# Mutating a nanobody against ribonuclease H

Target, ribonuclease H from Myxococcota: MDPIIAYTDGACSGNPGPAGVGVVLVCGDKRKEISAYIGEGTNNIAELMAVAHALEAIKDRAREVVIYTDSSYAIGVLSKGWKAKANVELIAKMRALAAGFSNLRFQWVRGHSGIVENERCDELAREAVKRRS

Starting nanobody: EVQLVESGGGLVQPGGSLRLSCTASGMTGPINMMGWYRQAPGNQRELAATISFFGLKNYADSVKGRFTISRDKNTVYLQMNSLKPEDTAVYYCHLQLRGEGGSNENYWGQGTQVTVSS

This is the structural model for those sequences.
């Protein structure tokens, strides 16, 4: 009954610019990494898409899931009920996806704070931007 | 094995429309992105349009407002309106699968010719 812990980070070269996401999923002794280019985006789009990749990768949606992000924007629109002024369609799709999880919560983490998994997500996201593939 | 089956190209007059389609099969992992790239004779292959697994769309500046990308499961479509001679190229379907460990796999279609000529 280990929770699934997902660390997420977005990267964008310019704002707007080429964007990528990094995700590290941990469940007990198991670990999975995602590095994905998402095309042109903004910093906020990259952060939202990193969470989307994490949620889509989780098949056991009844399990306890904790999503870590350094994006107050993502937490605000997905967890705190902030009104979506931009990215309205993307946020609506993400809210619908999140609603499919029985026990999902979001946890803020300070970027570049020395947490190994968070630093790995930053690296994965930046690598995806550089590859553009 | 991954296969991409493209269709919809052809000859059209300036101002005309074409619709490209590409169906992917045989994937061993989740789709990250599908799209269309194009290559005119003597030029490098360039992005025309892409769509991510979650529906985020990107277009080259030269086609914005005229081209519309969409996806239904494993099939990607490119609706091309108000076509110009400059759109003449071979259009290649692109599929990117997410691999484990951050590795991604890229696949390309055979290409379909689009010719815009009066």
């Amino acid at each position: 009954m280990d929770p699934i812990i997902a660390y997420t980070d977005g990267a964008c070269s310019g704002n707007p610019g080429p964007a990528g996401v990094g995700v590290v999923l941990v469940c007990g002794d198991k670990r999975k990494e995602i590095s994905a280019y998402i095309g042109e985006g903004t910093n906020n789009i990259a952060e939202l898409m990193a969470v989307a990749h994490a949620l889509e990768a989780i098949k056991d949606r009844a399990r306890e899931v904790v999503i870590y992000t350094d994006s107050s924007y993502a937490i605000g629109v997905l967890s705190k009920g902030w009104k979506a002024k931009a990215n309205v369609e993307l946020i609506a799709k993400m809210r619908a996806l999140a609603a499919g999880f029985s026990n999902l919560r979001f946890q803020w983490v300070r970027g570049h704070s020395g947490i190994v998994e968070n630093e790995r997500c930053d690296e994965l996201a930046r690598e995806a931007v550089k590859r553009r593939s | 094995e991954v296969q991409l089956v493209e269709s919809g190209g052809g000859l059209v007059q300036p101002g005309g429309s074409l619709r490209l389609s590409c169906t992917a099969s045989g994937m061993t992992g989740p789709i990250n992105m599908m799209g269309w790239y194009r290559q005119a004779p003597g030029n490098q292959r360039e992005l025309a349009a892409t769509i991510s697994f979650f529906g985020l769309k990107n277009y080259a500046d030269s086609v914005k407002g005229r081209f519309t990308i969409s996806r239904d499961k494993n099939t990607v479509y490119l609706q091309m309106n108000s076509l110009k001679p400059e759109d003449t190229a071979v259009y290649y379907c692109h599929l990117q699968l997410r691999g484990e460990g951050g590795s991604n796999e890229n696949y390309w279609g055979q290409g379909t010719q689009v010719t815009v000529s009066s």

The site spans a target strand around Ser35 and Tyr37 and helices bearing Met49, His53 and Lys93. Initially, the binder's CDR1 meets the strand, while Phe53 and Phe54 in CDR2 rest against the helices. CDR3 reaches target Ser35, His53 and the terminal Ser133.

Residues are numbered sequentially along each chain, without an antibody numbering scheme. All structures and outcomes are computed predictions, and none has been checked by experiment.

## F53V/N106Y

What happens with valine at CDR2 position 53 and tyrosine at CDR3 position 106?

Result: The design scores far below the starting nanobody, which is retained. Binder Phe53 originally lies against target Ala52, His53 and Glu56, whereas binder Asn106 only grazes target Ser133. The mutant cannot be placed reliably. Losing the ring is the likelier cause, though the mutations are not tested separately.

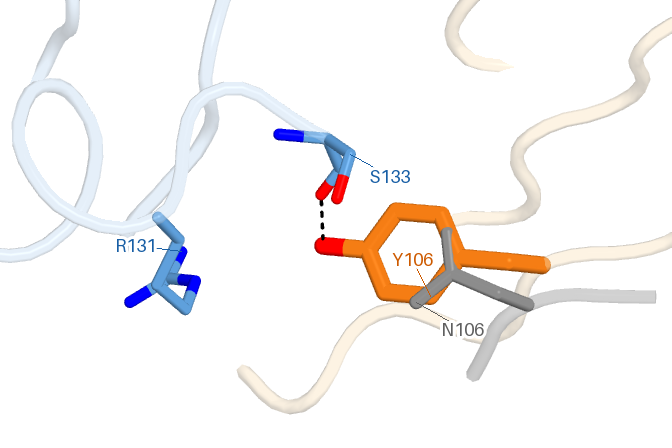
N106Y near target Arg131 and Ser133, with the old side chain gray, the new one orange and target residues blue. The close-ups each come from a single predicted structure, whose polar contacts are dashed; only those that persist from model to model count as bonds in the text.

## R98L

How does leucine compare with arginine at CDR3 position 98?

Result: R98L is predicted to bind far more tightly and becomes the best design so far. Arginine touches and hydrogen-bonds to target His53. Leucine gives up the bond but keeps the contact and adds target Ile34, suggesting that this patch prefers a compact hydrophobic group to a long, charged one.

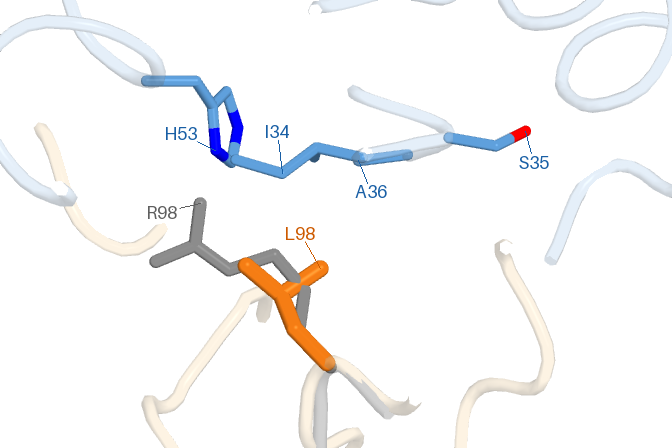
R98L with target Ile34, Ser35, Ala36 and His53.

## N32Y/F53H/N58I/L98H

What follows when these mutations alter all three CDRs together?

Result: The score falls far below that of the R98L design, which stays. Beforehand, binder Asn32 and Asn58 hydrogen-bond to the target backbone at Tyr37 and Glu40 respectively, while binder Phe53 and Leu98 both touch target His53. No dependable arrangement emerges afterward, so the contacts cannot single out a cause.

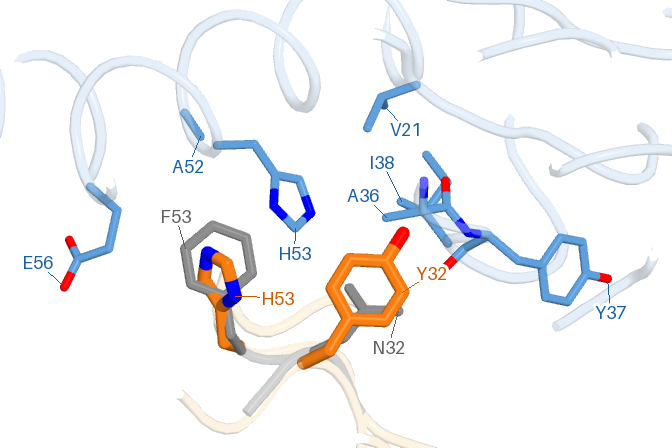
N32Y and F53H laid onto the earlier pose, near target Tyr37, Ile38, His53 and Glu56.

## T50I/S52F/Q96L/N104T

How does the binder fare with more hydrophobic residues at 50 and 52 in CDR2 and at 96 and 104 in CDR3?

Result: This design scores above the best so far, and all four mutations carry forward. Binder Phe52 rests on target Ile38 and Met49, where serine only brushed Met49. Binder Ile50, replacing a threonine without steady contact, skims target Tyr37 and Ile38. Binder position 96 trades target Ser133 for Ala36.

Binder Thr104 keeps asparagine's hydrogen bond to the target Ser35 backbone, adds contact with target Ile34 and pairs backbone to backbone with target Glu33. The pose shifts, engaging the framework but breaking the bond from binder Asn32 to target Tyr37. Nonpolar burial and strand pairing plausibly help, but no mutation earns the credit alone.

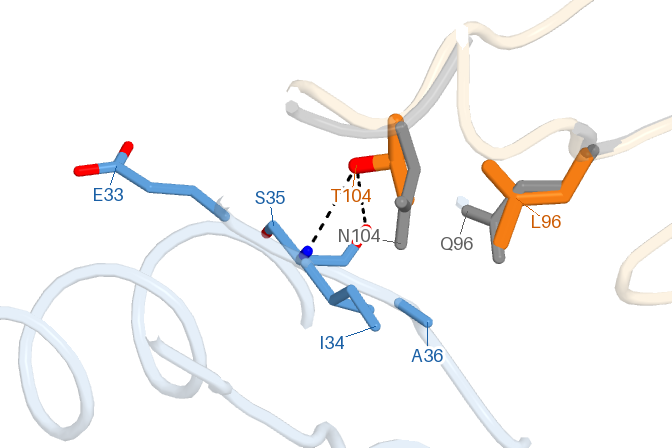
N104T and Q96L along target Glu33 to Ala36, with the old binder laid onto the new pose.

## M33W/F53I/G55D/N106D

What comes of a tryptophan in CDR1, an isoleucine in CDR2 and new aspartates in CDR2 and CDR3?

Result: Predicted binding is far weaker, and the mutations are dropped. Binder Trp33 meets target Ile34 and His53, where methionine met Ala36. Binder Ile53 retains target Glu56 but loses Ala52 and His53, and binder Phe54 leaves target Met49 and Leu90. The aspartates hardly reach the target. Disturbed packing on the helices may explain the decline.

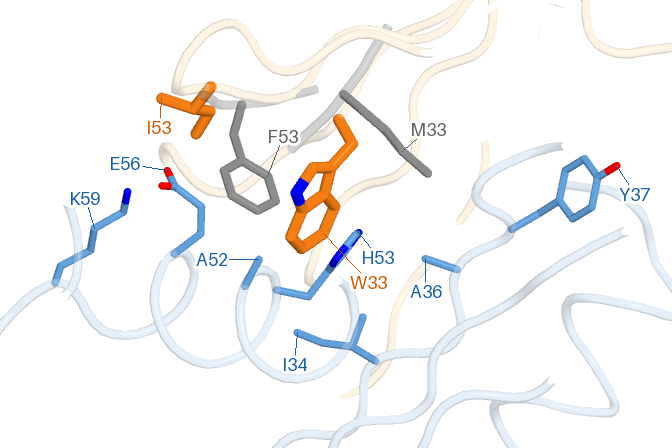
F53I and M33W near target Ile34, Ala36, Ala52, His53 and Glu56.

## N32L/M33I

What do branched hydrophobic side chains do at these neighboring CDR1 positions?

Result: The pair is predicted to bind more tightly and becomes the best design so far. Binder Leu32 replaces a hydrogen bond to target His53 with packing against Ile34 and His53. Binder Ile33 touches target Ala36 more lightly than methionine does, and binder Leu98 gains target Ala57. The exchange at 32 echoes R98L, although either mutation could contribute.

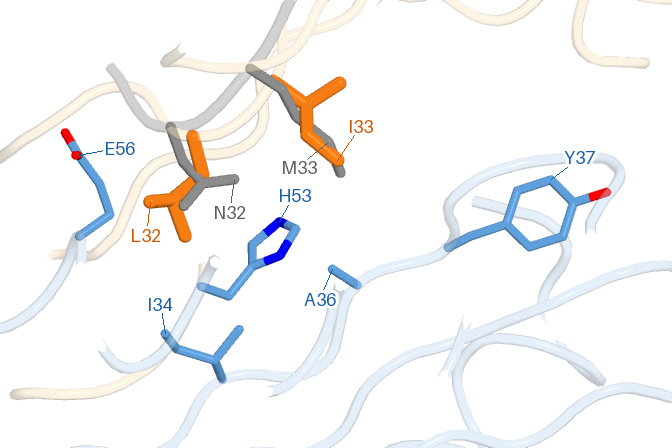
N32L and M33I with target Ile34, Ala36, Tyr37 and His53.

## S103H

Does histidine in place of serine at CDR3 position 103 change the prediction?

Result: The score is about level with the best design so far, so serine stays. Histidine lies against target Glu33, which serine scarcely reaches. Extra contact alone evidently need not raise the score.

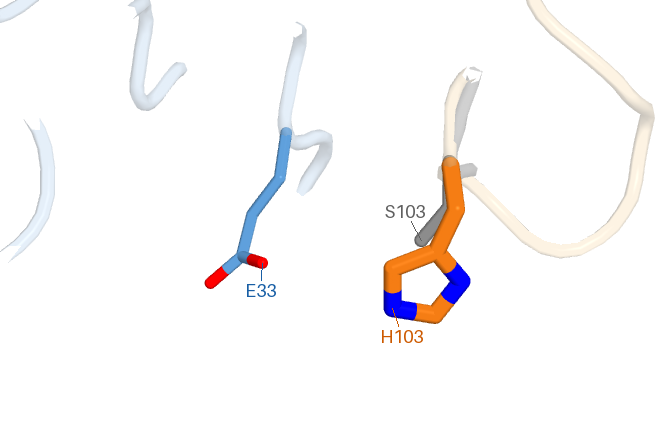
S103H beside target Glu33.

## F52L/F53S

What if these adjacent CDR2 rings become leucine and serine?

Result: The design scores far below the best so far and is set aside. Binder Leu52 keeps target Ile38 and Met49 but loses His53. Binder Ser53 hydrogen-bonds to target Glu56 instead of covering Ala52, His53 and Glu56. The new bond seems a poor substitute for aromatic packing, perhaps because water competes for it.

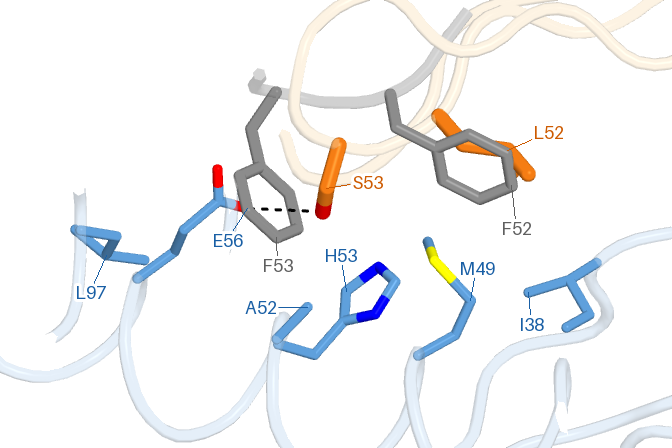
F52L and F53S with target Ile38, Met49, Ala52, His53 and Glu56.

## F53E/F54V

How do glutamate at 53 and valine at 54 affect CDR2?

Result: This pair is predicted to bind far more weakly, and both phenylalanines stay. Binder Phe54 normally nestles among target Met49, Ala52, Leu90 and Lys93. The mutant has no reliable placement, so lost hydrophobic burial and repulsion between binder Glu53 and target Glu56 are only possible explanations.

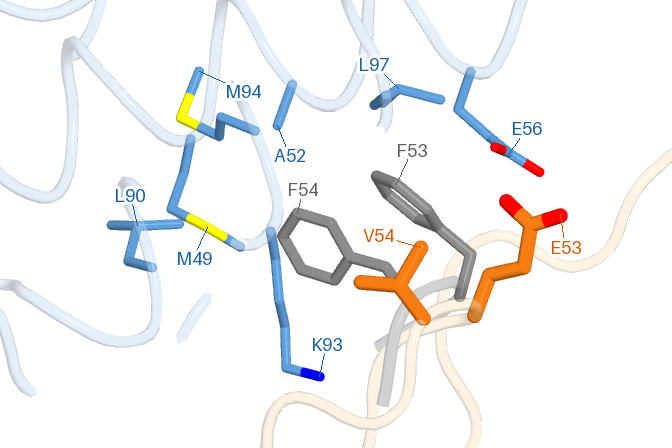
F54V and F53E laid onto the earlier pose, near target Met49, Glu56, Leu90 and Lys93.

## F52W

What does a larger aromatic side chain do at CDR2 position 52?

Result: F52W scores below the best design so far and is not kept. Tryptophan contacts target Ile38 and Met49 as phenylalanine does, but misses target His53. Ring shape appears to matter more here than added surface.

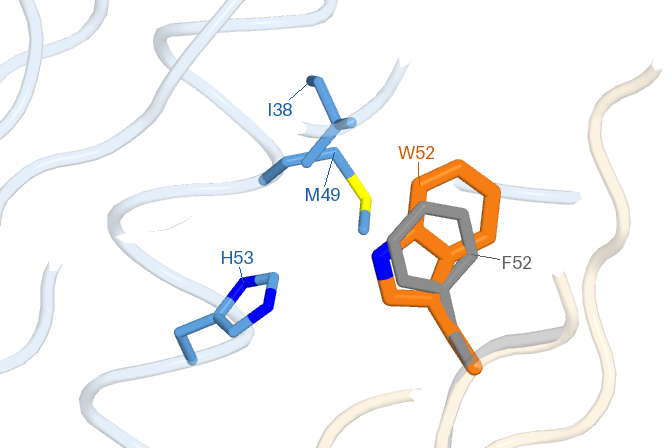
F52W with target Ile38, Met49 and His53.

## F53H

How does histidine at CDR2 position 53 fare on its own?

Result: It scores far below phenylalanine, which remains. The binder adopts a different pose, with its new histidine against target Ile38 instead of Ala52, His53 and Glu56. This single mutation suggests that a smaller, more polar ring cannot anchor the loop on that helix.

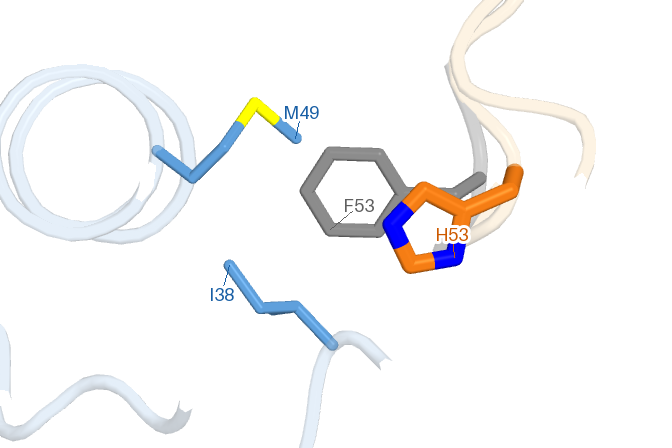
F53H near target Ile38 and Met49, with the old binder laid onto the new pose.

## F53L/T104L

What happens with leucine at both CDR2 position 53 and CDR3 position 104?

Result: Far weaker binding is predicted, and neither mutation is kept. They remove the ring facing target His53 and the hydroxyl that bonds to the target Ser35 backbone. Either loss could matter, and the mutant's pose is too uncertain to tell.

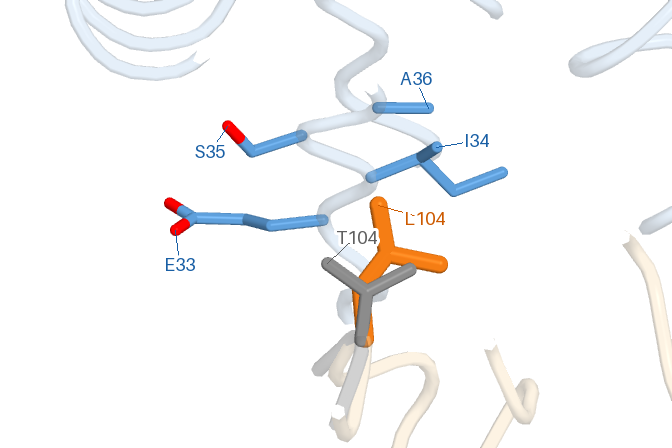
T104L laid onto the earlier pose, along target Glu33 to Ala36.

## F54S/L56M

How does CDR2 respond to serine at 54 and methionine at 56?

Result: The design lands far below the best so far and is discarded. Binder Phe54 and Leu56 previously share target Met49 and Leu90. In the mutant's different pose, binder Ser54 hydrogen-bonds to target His53, and binder Met56 covers target Ala52, His53 and Glu56. Leaving the hydrophobic patch probably costs more than these contacts return.

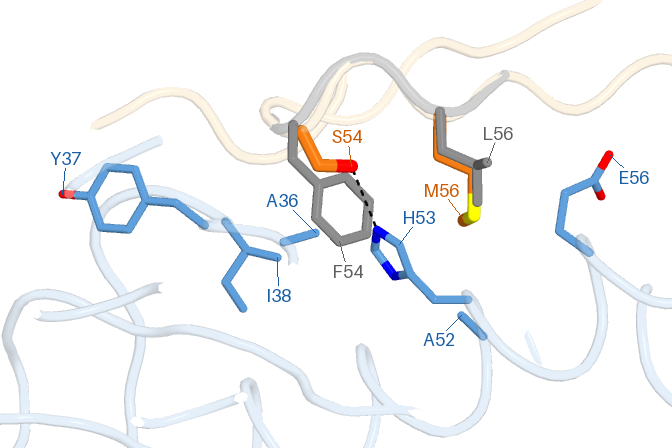
F54S and L56M near target Ala52, His53 and Glu56, with the old binder laid onto the new pose.

## G102M

What does adding a methionine side chain at CDR3 position 102 do?

Result: Predicted binding is essentially unchanged, and glycine stays. Methionine adds contact with target Arg31, while the backbone hydrogen bond to target Glu33 persists. This position may contribute mainly through its main chain.

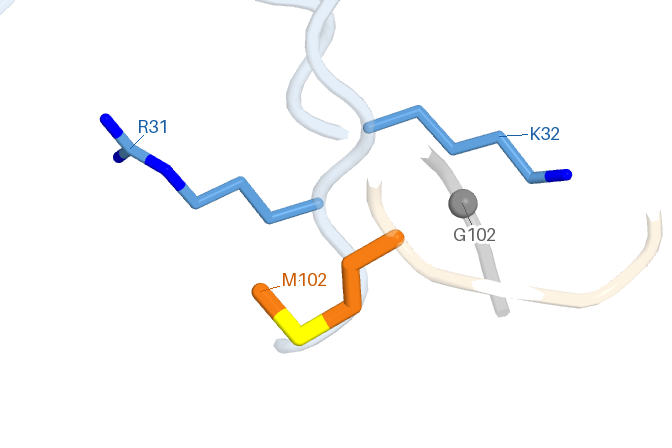
G102M beside target Arg31 and Lys32.

## F52A/F53L/F54L/T104N

What if the three CDR2 phenylalanines become aliphatic and CDR3 position 104 returns to asparagine?

Result: The combination scores far below the best design so far and is dropped. Binder Ala52 only grazes target Met49, binder Leu53 loses target Ala52, and binder Leu54 loses target Met49 while gaining Met94. Binder Asn104 lacks the backbone pairing with target Glu33. Looser helix packing and strand pairing may both contribute.

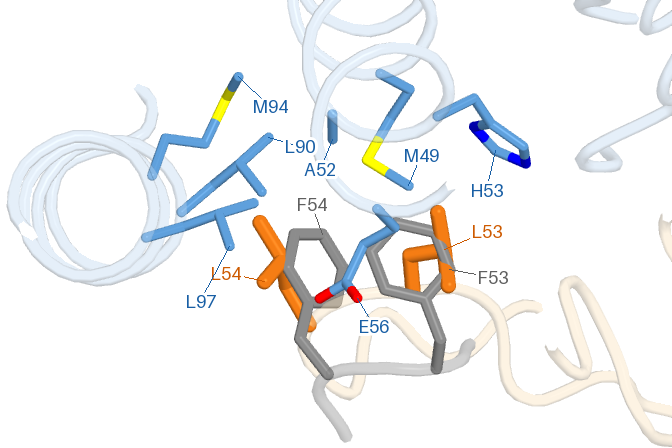
F54L and F53L with target Met49, Ala52, His53, Glu56, Leu90 and Met94.

## The best design and what the target favors

The best design overall carries N32L/M33I/T50I/S52F/Q96L/R98L/N104T. It scores far above the start and has a confidently predicted interface.

Final nanobody: EVQLVESGGGLVQPGGSLRLSCTASGMTGPILIMGWYRQAPGNQRELAAIIFFFGLKNYADSVKGRFTISRDKNTVYLQMNSLKPEDTAVYYCHLLLLGEGGSTENYWGQGTQVTVSS

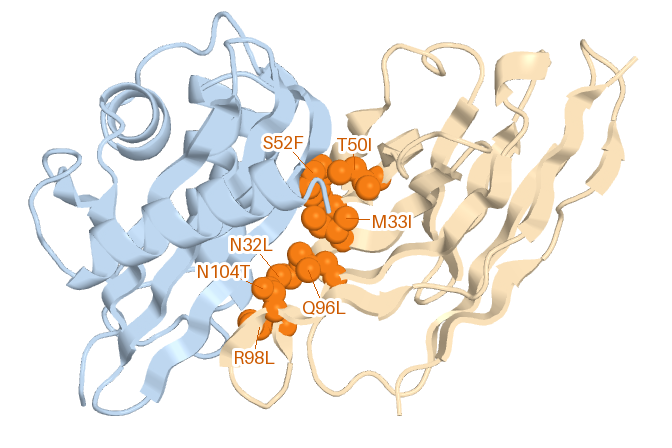
The final complex, with the target pale blue, the binder pale orange and side chains that differ from the start as orange spheres.

The predictions favor a hydrophobic CDR2 with phenylalanines at 52, 53 and 54. Binder Phe52 bridges target Ile38, Met49 and His53; binder Phe53 covers target Ala52, His53 and Glu56; and binder Phe54 joins its neighbor Leu56 against target Met49 and Leu90. Single mutations support the choices at 52 and 53, while the evidence for 54 comes from combinations.

Around target Ile34, they favor leucine at binder position 98 and probably 32, even at the cost of hydrogen bonds to target His53. Along the strand, the favored design uses polar contacts: binder Gly102 and Thr104 pair with the target Glu33 backbone, and the side chains of binder Thr104 and Asn58 bond to the target backbone farther along.

The predictions disfavor smaller or polar replacements for the CDR2 rings, as well as tryptophan at 52. The larger side chains tried at binder positions 102 and 103 bring no clear gain.